# Redesigning a minibinder against an mRNA interferase

The target is an mRNA interferase from Sporomusaceae.

Target sequence: MFTQYSVYWVNLNPTKGSEMNKVRPCIILSPTEANKHFLTVISAPITNTDLGFVALDQMGALNKTRFCDKVGCLSGVEIKAIKSTIKEYLVD

Starting binder sequence: GEEEDEIPPFKAFKEKFKEYFKKIKEIAKELNEELKDFVINIIFMIFQVKQEPAENKKKQKKILKEFLKEEREKYSDNPDFKEAIDIMKEILEQ

The two are predicted to dock like this:
Amino acid sequence: MFTQYSVYWVNLNPTKGSEMNKVRPCIILSPTEANKHFLTVISAPITNTDLGFVALDQMGALNKTRFCDKVGCLSGVEIKAIKSTIKEYLVD
Amino acid sequence: GEEEDEIPPFKAFKEKFKEYFKKIKEIAKELNEELKDFVINIIFMIFQVKQEPAENKKKQKKILKEFLKEEREKYSDNPDFKEAIDIMKEILEQ
Repeated sequence: MFTQYSVYWVNLNPTKGSEMNKVRPCIILSPTEANKHFLTVISAPITNTDLGFVALDQMGALNKTRFCDKVGCLSGVEIKAIKSTIKEYLVD
Repeated sequence: GEEEDEIPPFKAFKEKFKEYFKKIKEIAKELNEELKDFVINIIFMIFQVKQEPAENKKKQKKILKEFLKEEREKYSDNPDFKEAIDIMKEILEQ
């Protein structure tokens, strides 16, 4: 089950003519309720430095088949920080 | 995506998000953090419905409509939430 703010390894390779294997840790941004029923999930890559930085400019809707092993979930403090970042990115 | 998942261009994704959110900003009397979080989540759900393959789109649209109906009842004493929900229902029908 794809819980909002959980982190997964995600295959970001193009569906055709891939030149390299781009598997990155990505955070689930879409609500859990939607993820239960939809074939796609909205996510964004995170840096591999302490899971502290989310590249919101790279968010997108991806088919669940691209999502590999679960890495984990964010702490309450990390979730609060990401929510603030999302608001700044989308509102302003 | 047509045959398989397709990552939409990020720029178009962001612009659509801002467009929808702007409609809420223009109408809400008080755009507090709770309303922002709610609207952002609903906009995500709308994009997910629009990205669904045709075979699932009708079902997912119905699920989101029922969710919005339940949320509207939950927030029955909050005009900003009710108005935001009505706008989101209109966008979903587009």

All structures and binding effects described here are predicted by computation, and none has been measured.

## 1. E4D+V49F

The first mutant, E4D+V49F, is predicted to be neutral, so the starting design remains the current lead. Binder position 4 lies in a loop and makes no lasting target contact with either acid. In helix 2, residue 49 rests against target F38 as valine or phenylalanine: the pose shifts, but the larger ring finds no new partner.

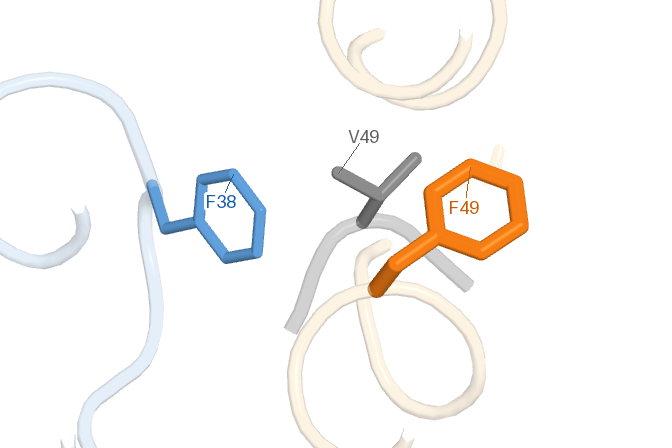
V49F beside target F38, with the old side chain gray, the new one orange and the target's residues blue. Each close-up shows one of several predicted models, with close polar atoms joined by dashes; the text counts only contacts that most of the models share.

## 2. K14L

With K14L, computed binding goes up, and this mutant becomes the current lead. The helix 1 lysine lies against target Y89, whereas leucine touches both Y89 and L90. A nonpolar side chain probably suits this hydrophobic pair better, although an accompanying shift in pose may also contribute.

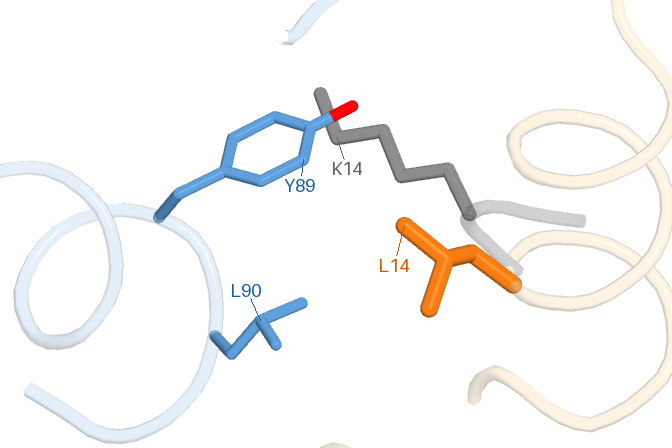
K14L with target Y89 and L90.

## 3. N41W

N41W is expected to hurt badly and is dropped. In helix 2, N41 hydrogen-bonds to target Q4 and touches target P31. Tryptophan loses that bond, reaches target L29, I42, M59 and I86, and shifts the pose. Its bulk may prevent the helix from seating well despite the added contacts.

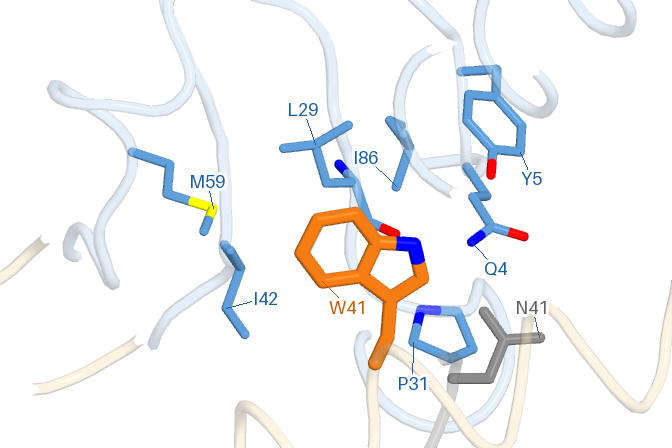
N41W among target Q4, Y5, L29, P31, I42, M59 and I86.

## 4. F10I+K25I

The modelled interface deteriorates with F10I+K25I, and neither replacement is kept. Both helix 1 positions lose contact with target L90. I10 retains target M59 and Y89 and adds D57, while I25 retains only target V91. Poorer coverage of L90 could explain the decline, but the two effects cannot be separated.

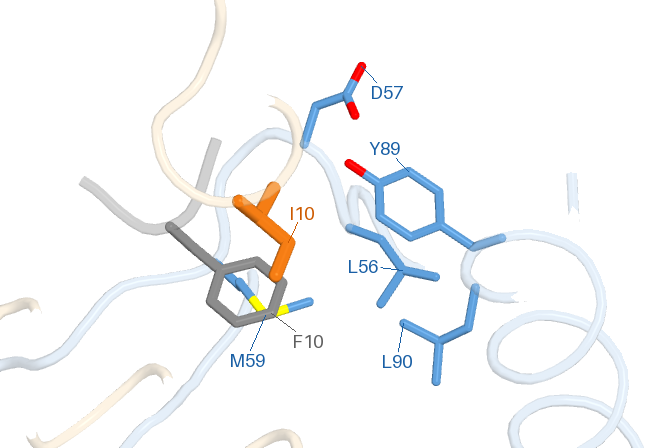
F10I with target L56, D57, M59, Y89 and L90.

## 5. K25R+I40V

K25R+I40V is expected to be a stronger binder and becomes the current lead. R25 keeps lysine's contacts with target L90 and V91, reaches D92, and hydrogen-bonds to the target backbone at Y89 and L90. In helix 2, V40 touches target I86, K87, L90 and V91, just as isoleucine does. Arginine's guanidinium group suits backbone carbonyls and is the likelier source of the gain, though this mutant does not isolate it.

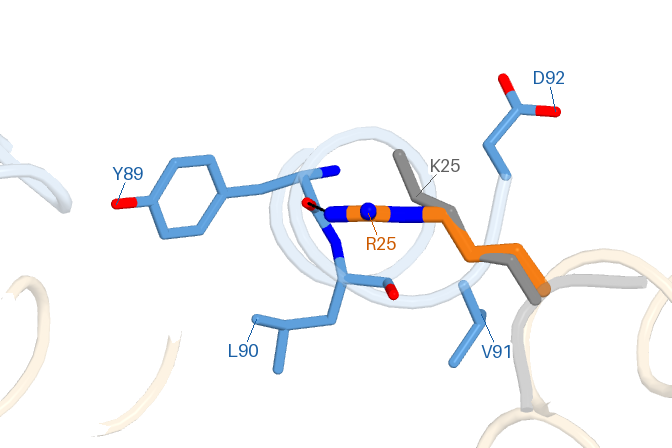
K25R beside target Y89, L90, V91 and D92.

## 6. F44E+E52I

F44E+E52I is predicted to be strongly deleterious and is discarded. From helix 2, F44 nestles among target L29, I42, M59, I86 and L90. Glutamate keeps only L29 and M59 and brings a charge into nonpolar surroundings. In the following loop, I52 loses the hydrogen bonds that E52 makes to target L39 and T40. Either mismatch could be costly.

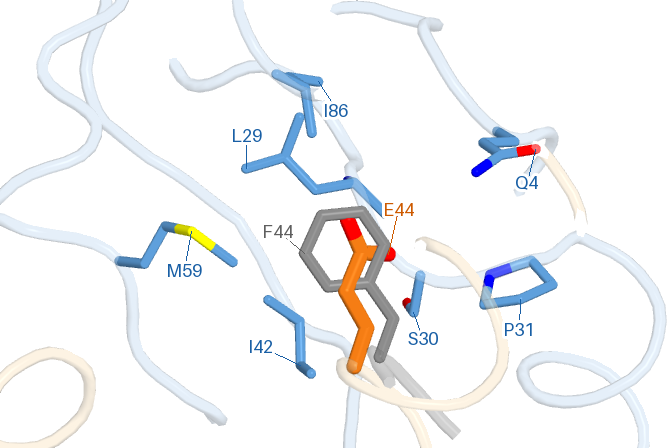
F44E amid target residues including L29, I42, M59 and I86.

## 7. N41D+Q48T

Computed binding goes down sharply with N41D+Q48T, so the current lead stands. D41 preserves the contacts with target Q4 and P31. Further along helix 2, T48 still touches target F38 but loses I42 and the hydrogen bonds to target N35 and the T40 backbone. Threonine seems too short, although the new charge at position 41 may also matter.

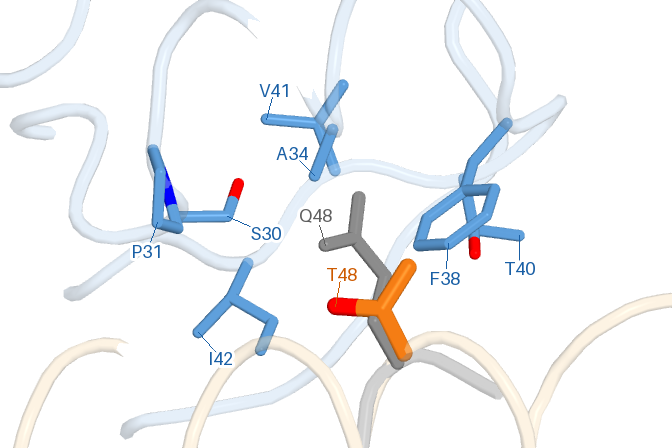
Q48T near target residues including S30, F38, T40 and I42.

## 8. K36R+N41R

K36R+N41R is expected to be a weaker binder and is set aside. In helix 2, residue 36 leaves target K87 for V91 and a salt bridge with D92. R41 gives up target Q4 and P31 without finding a stable alternative, a loss that may outweigh the new charge pair.

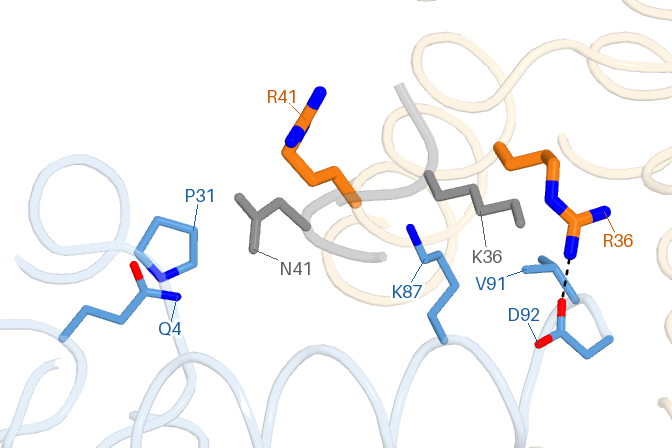
K36R+N41R with target Q4, P31, K87, V91 and D92.

## 9. I7L+P8M

With I7L+P8M, the modelled interface improves, and both replacements join the current lead. Previously at most grazing the target, these N-terminal loop positions now engage it: L7 lies against target G60 and L62, and M8 forms a main-chain hydrogen bond with target A61. Binder F10 pairs similarly with target M59, and binder D5 gains a backbone hydrogen bond with target R66. Removing proline frees a backbone NH, which may permit this strand-like arrangement, but the credit belongs to the pair.

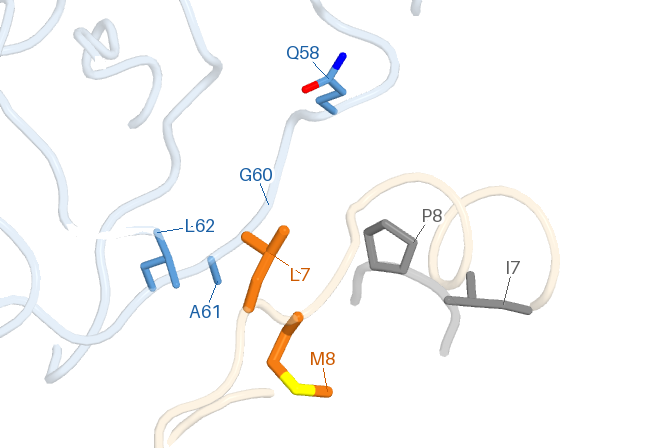
I7L+P8M with target Q58, G60, A61 and L62, the old binder overlaid on the new pose.

## 10. F44L

F44L leaves computed binding about level and is not adopted. Leucine keeps target L29 and I42 but no longer reaches S30, M59, I86 or L90. The lost contacts cost surprisingly little, suggesting that nonpolar character matters more here than an aromatic ring.

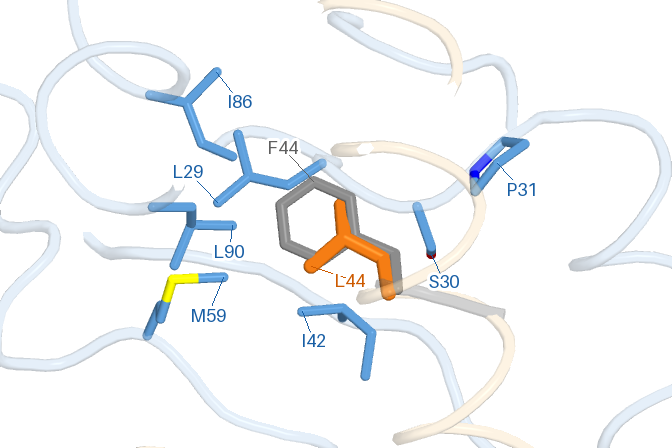
F44L among target L29, S30, P31, I42, M59, I86 and L90.

## 11. E6G

E6G is predicted to be neutral, and the current lead is unchanged. The loop glutamate only brushes the target, and glycine makes no persistent contact. The backbone hydrogen bonds of binder D5 and M8 disappear while L7 finds target T40 and A61, so this loop appears to have more than one acceptable arrangement.

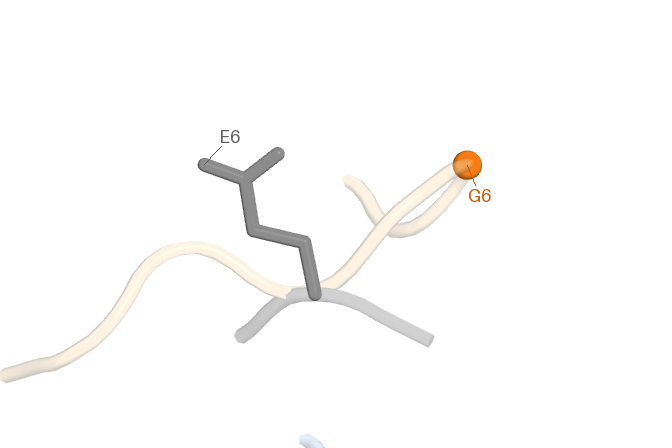
E6G, with the old binder overlaid on the new pose and no target residue near enough to draw.

## 12. E52Q

E52Q is expected to hurt severely and is rejected. E52 lies against target F38 and L39 and hydrogen-bonds to the L39 backbone. Glutamine trades these contacts for a hydrogen bond to target T40, and some N-terminal loop contacts also lapse. Since the side chains are similar in size, the carboxylate probably matters, perhaps as a better acceptor for a backbone NH.

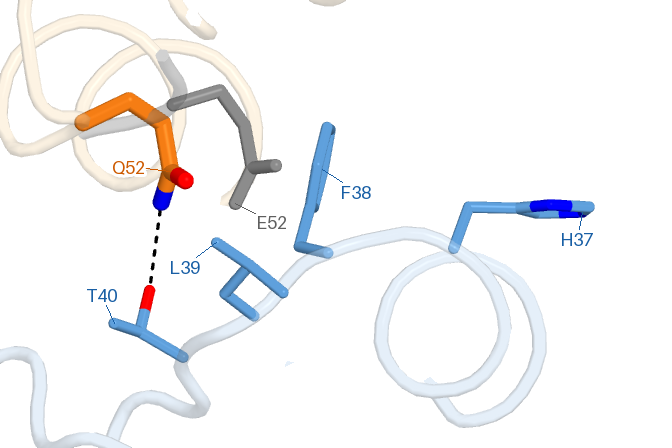
E52Q beside target H37, F38, L39 and T40.

## 13. F10Y+R25L

The modelled interface deteriorates greatly with F10Y+R25L, which is not kept. Y10 still touches target M59 and L90 and adds Y89, but loses its main-chain bond to M59. L25 reaches only target V91 and cannot reproduce arginine's side-chain hydrogen bonds. This mutant alone cannot apportion the loss.

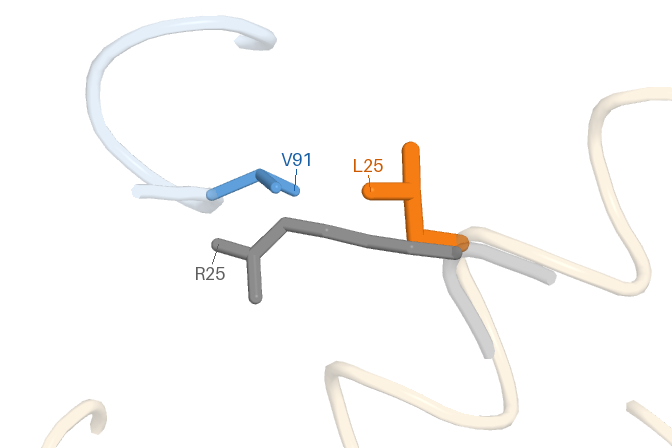
R25L with target V91, the old binder overlaid on the new pose.

## 14. F47Q+Q51M

F47Q+Q51M is predicted to be deleterious, so both helix 2 replacements are dropped. F47 covers target I42, G60 and A61, whereas glutamine touches only I42. M51 makes firmer contact with target A61 than Q51 does, but apparently cannot compensate for the missing ring.

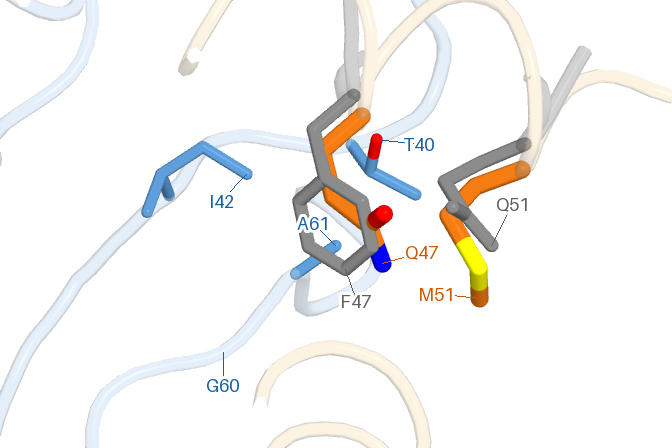
F47Q+Q51M with target T40, I42, G60 and A61.

## 15. R25L

With R25L alone, computed binding goes down steeply, and R25 stays. Leucine again keeps only target V91, losing contact with L90 and D92 and the hydrogen bonds to the Y89 and L90 backbone. This replacement is enough to account for the decline in mutant 13, and it suggests that the target's C-terminal region needs a long hydrogen-bond donor.

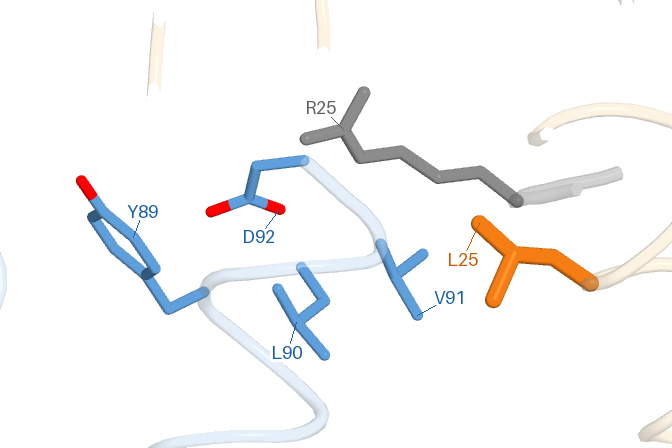
R25L beside target Y89, L90, V91 and D92.

## 16. F10L+Q48M

F10L+Q48M is expected neither to help nor to hurt, and is not carried forward. L10 still touches target M59 but loses L90 and the main-chain bond. M48 forfeits glutamine's hydrogen bonds yet fits against target S30, A34, F38 and I42. Comparison with threonine in mutant 7 suggests that reach matters more than polarity, although a new salt bridge between binder E4 and target R66 may mask some cost.

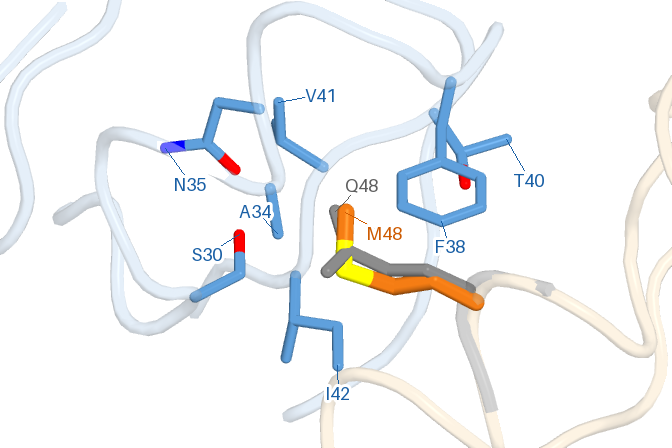
Q48M among target S30, A34, N35, F38, T40, V41 and I42.

## 17. P9S

P9S is expected to be a weaker binder, so proline is retained. P9 only skims target M59 and G60, and serine has no consistent partner, so direct contacts explain little. Proline's rigidity may help position the loop, which here loses the contacts of binder L7 with target G60 and L62.

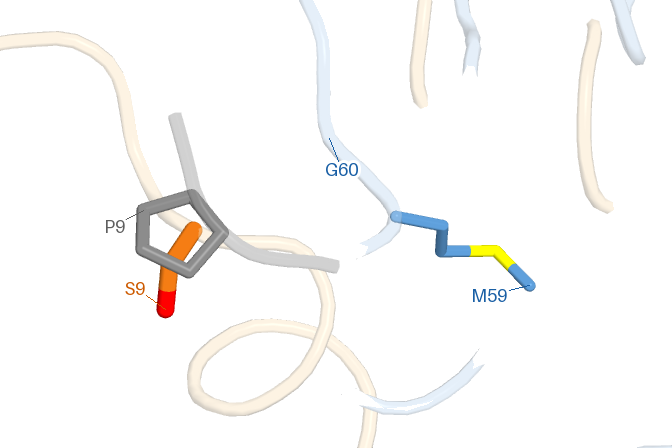
P9S beside target M59 and G60.

## 18. M8I+E52R

M8I+E52R is predicted to be deleterious and is discarded. Neither new residue holds on to the target: position 8 loses its main-chain bond to target A61, and position 52 loses target F38 and L39. Arginine's side chain cannot accept a hydrogen bond as glutamate's does, which may explain part of the decline.

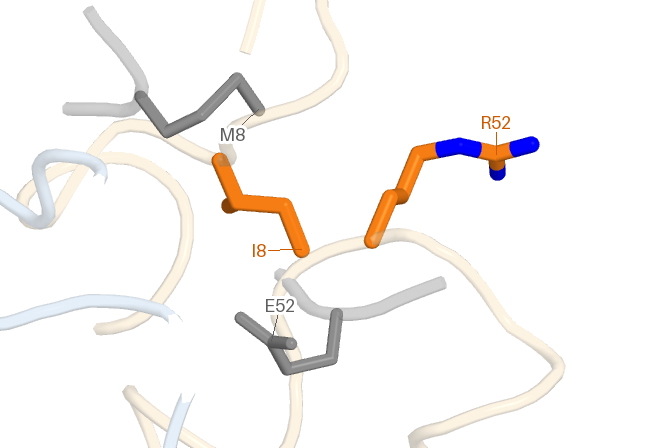
M8I+E52R, with the old binder overlaid on the new pose and no target residue within drawing range.

## 19. V49G+E52R

Computed binding goes down with V49G+E52R, leaving the current lead in place. R52 is again disengaged, and G49 scarcely reaches target F38. Glycine may also loosen helix 2. The contacts do not explain why both E52R mutants fare less badly than E52Q.

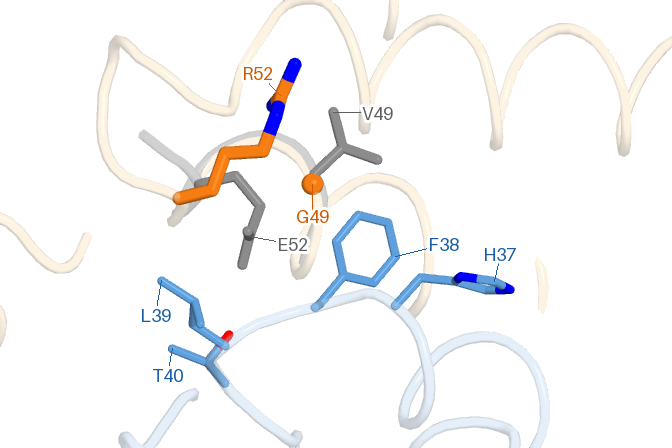
V49G+E52R with target H37, F38, L39 and T40.

## The final design and what the predictions favor

The best design is mutant 9, which carries I7L+P8M+K14L+K25R+I40V. It is expected to be a much stronger binder than the starting design, and its interface is modelled with confidence.

Final binder sequence: GEEEDELMPFKAFLEKFKEYFKKIREIAKELNEELKDFVVNIIFMIFQVKQEPAENKKKQKKILKEFLKEEREKYSDNPDFKEAIDIMKEILEQ

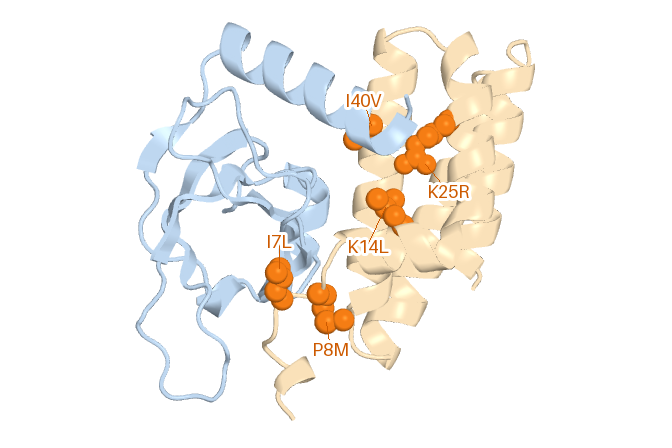
The final complex, with the target pale blue, the binder pale orange and the side chains that differ from the start as orange spheres.

The predictions favor a nonpolar binding face. Leucine at binder position 14 and an aliphatic residue at 40 cover the target's C-terminal helix. Phenylalanine or leucine at 44 meets target L29 and I42, while phenylalanine at 47 covers target I42, G60 and A61. In the binder's N-terminal loop, L7 and M8 together, followed by P9, suit the target stretch from M59 to L62.

Around this face, the predictions favor specific polar residues: arginine at 25 for the backbone of target Y89 and L90, asparagine at 41 for target Q4, and glutamate at 52 for the backbone of target L39. Position 48 appears to need a long side chain, with glutamine retained and methionine tolerated alongside F10L.

The modelled results argue against bulky residues at 41, leucine at 25, serine at 9 and removal of the carboxylate at 52. Less directly, the paired replacements also caution against a charge at 44, a polar residue at 47 and a short side chain at 48.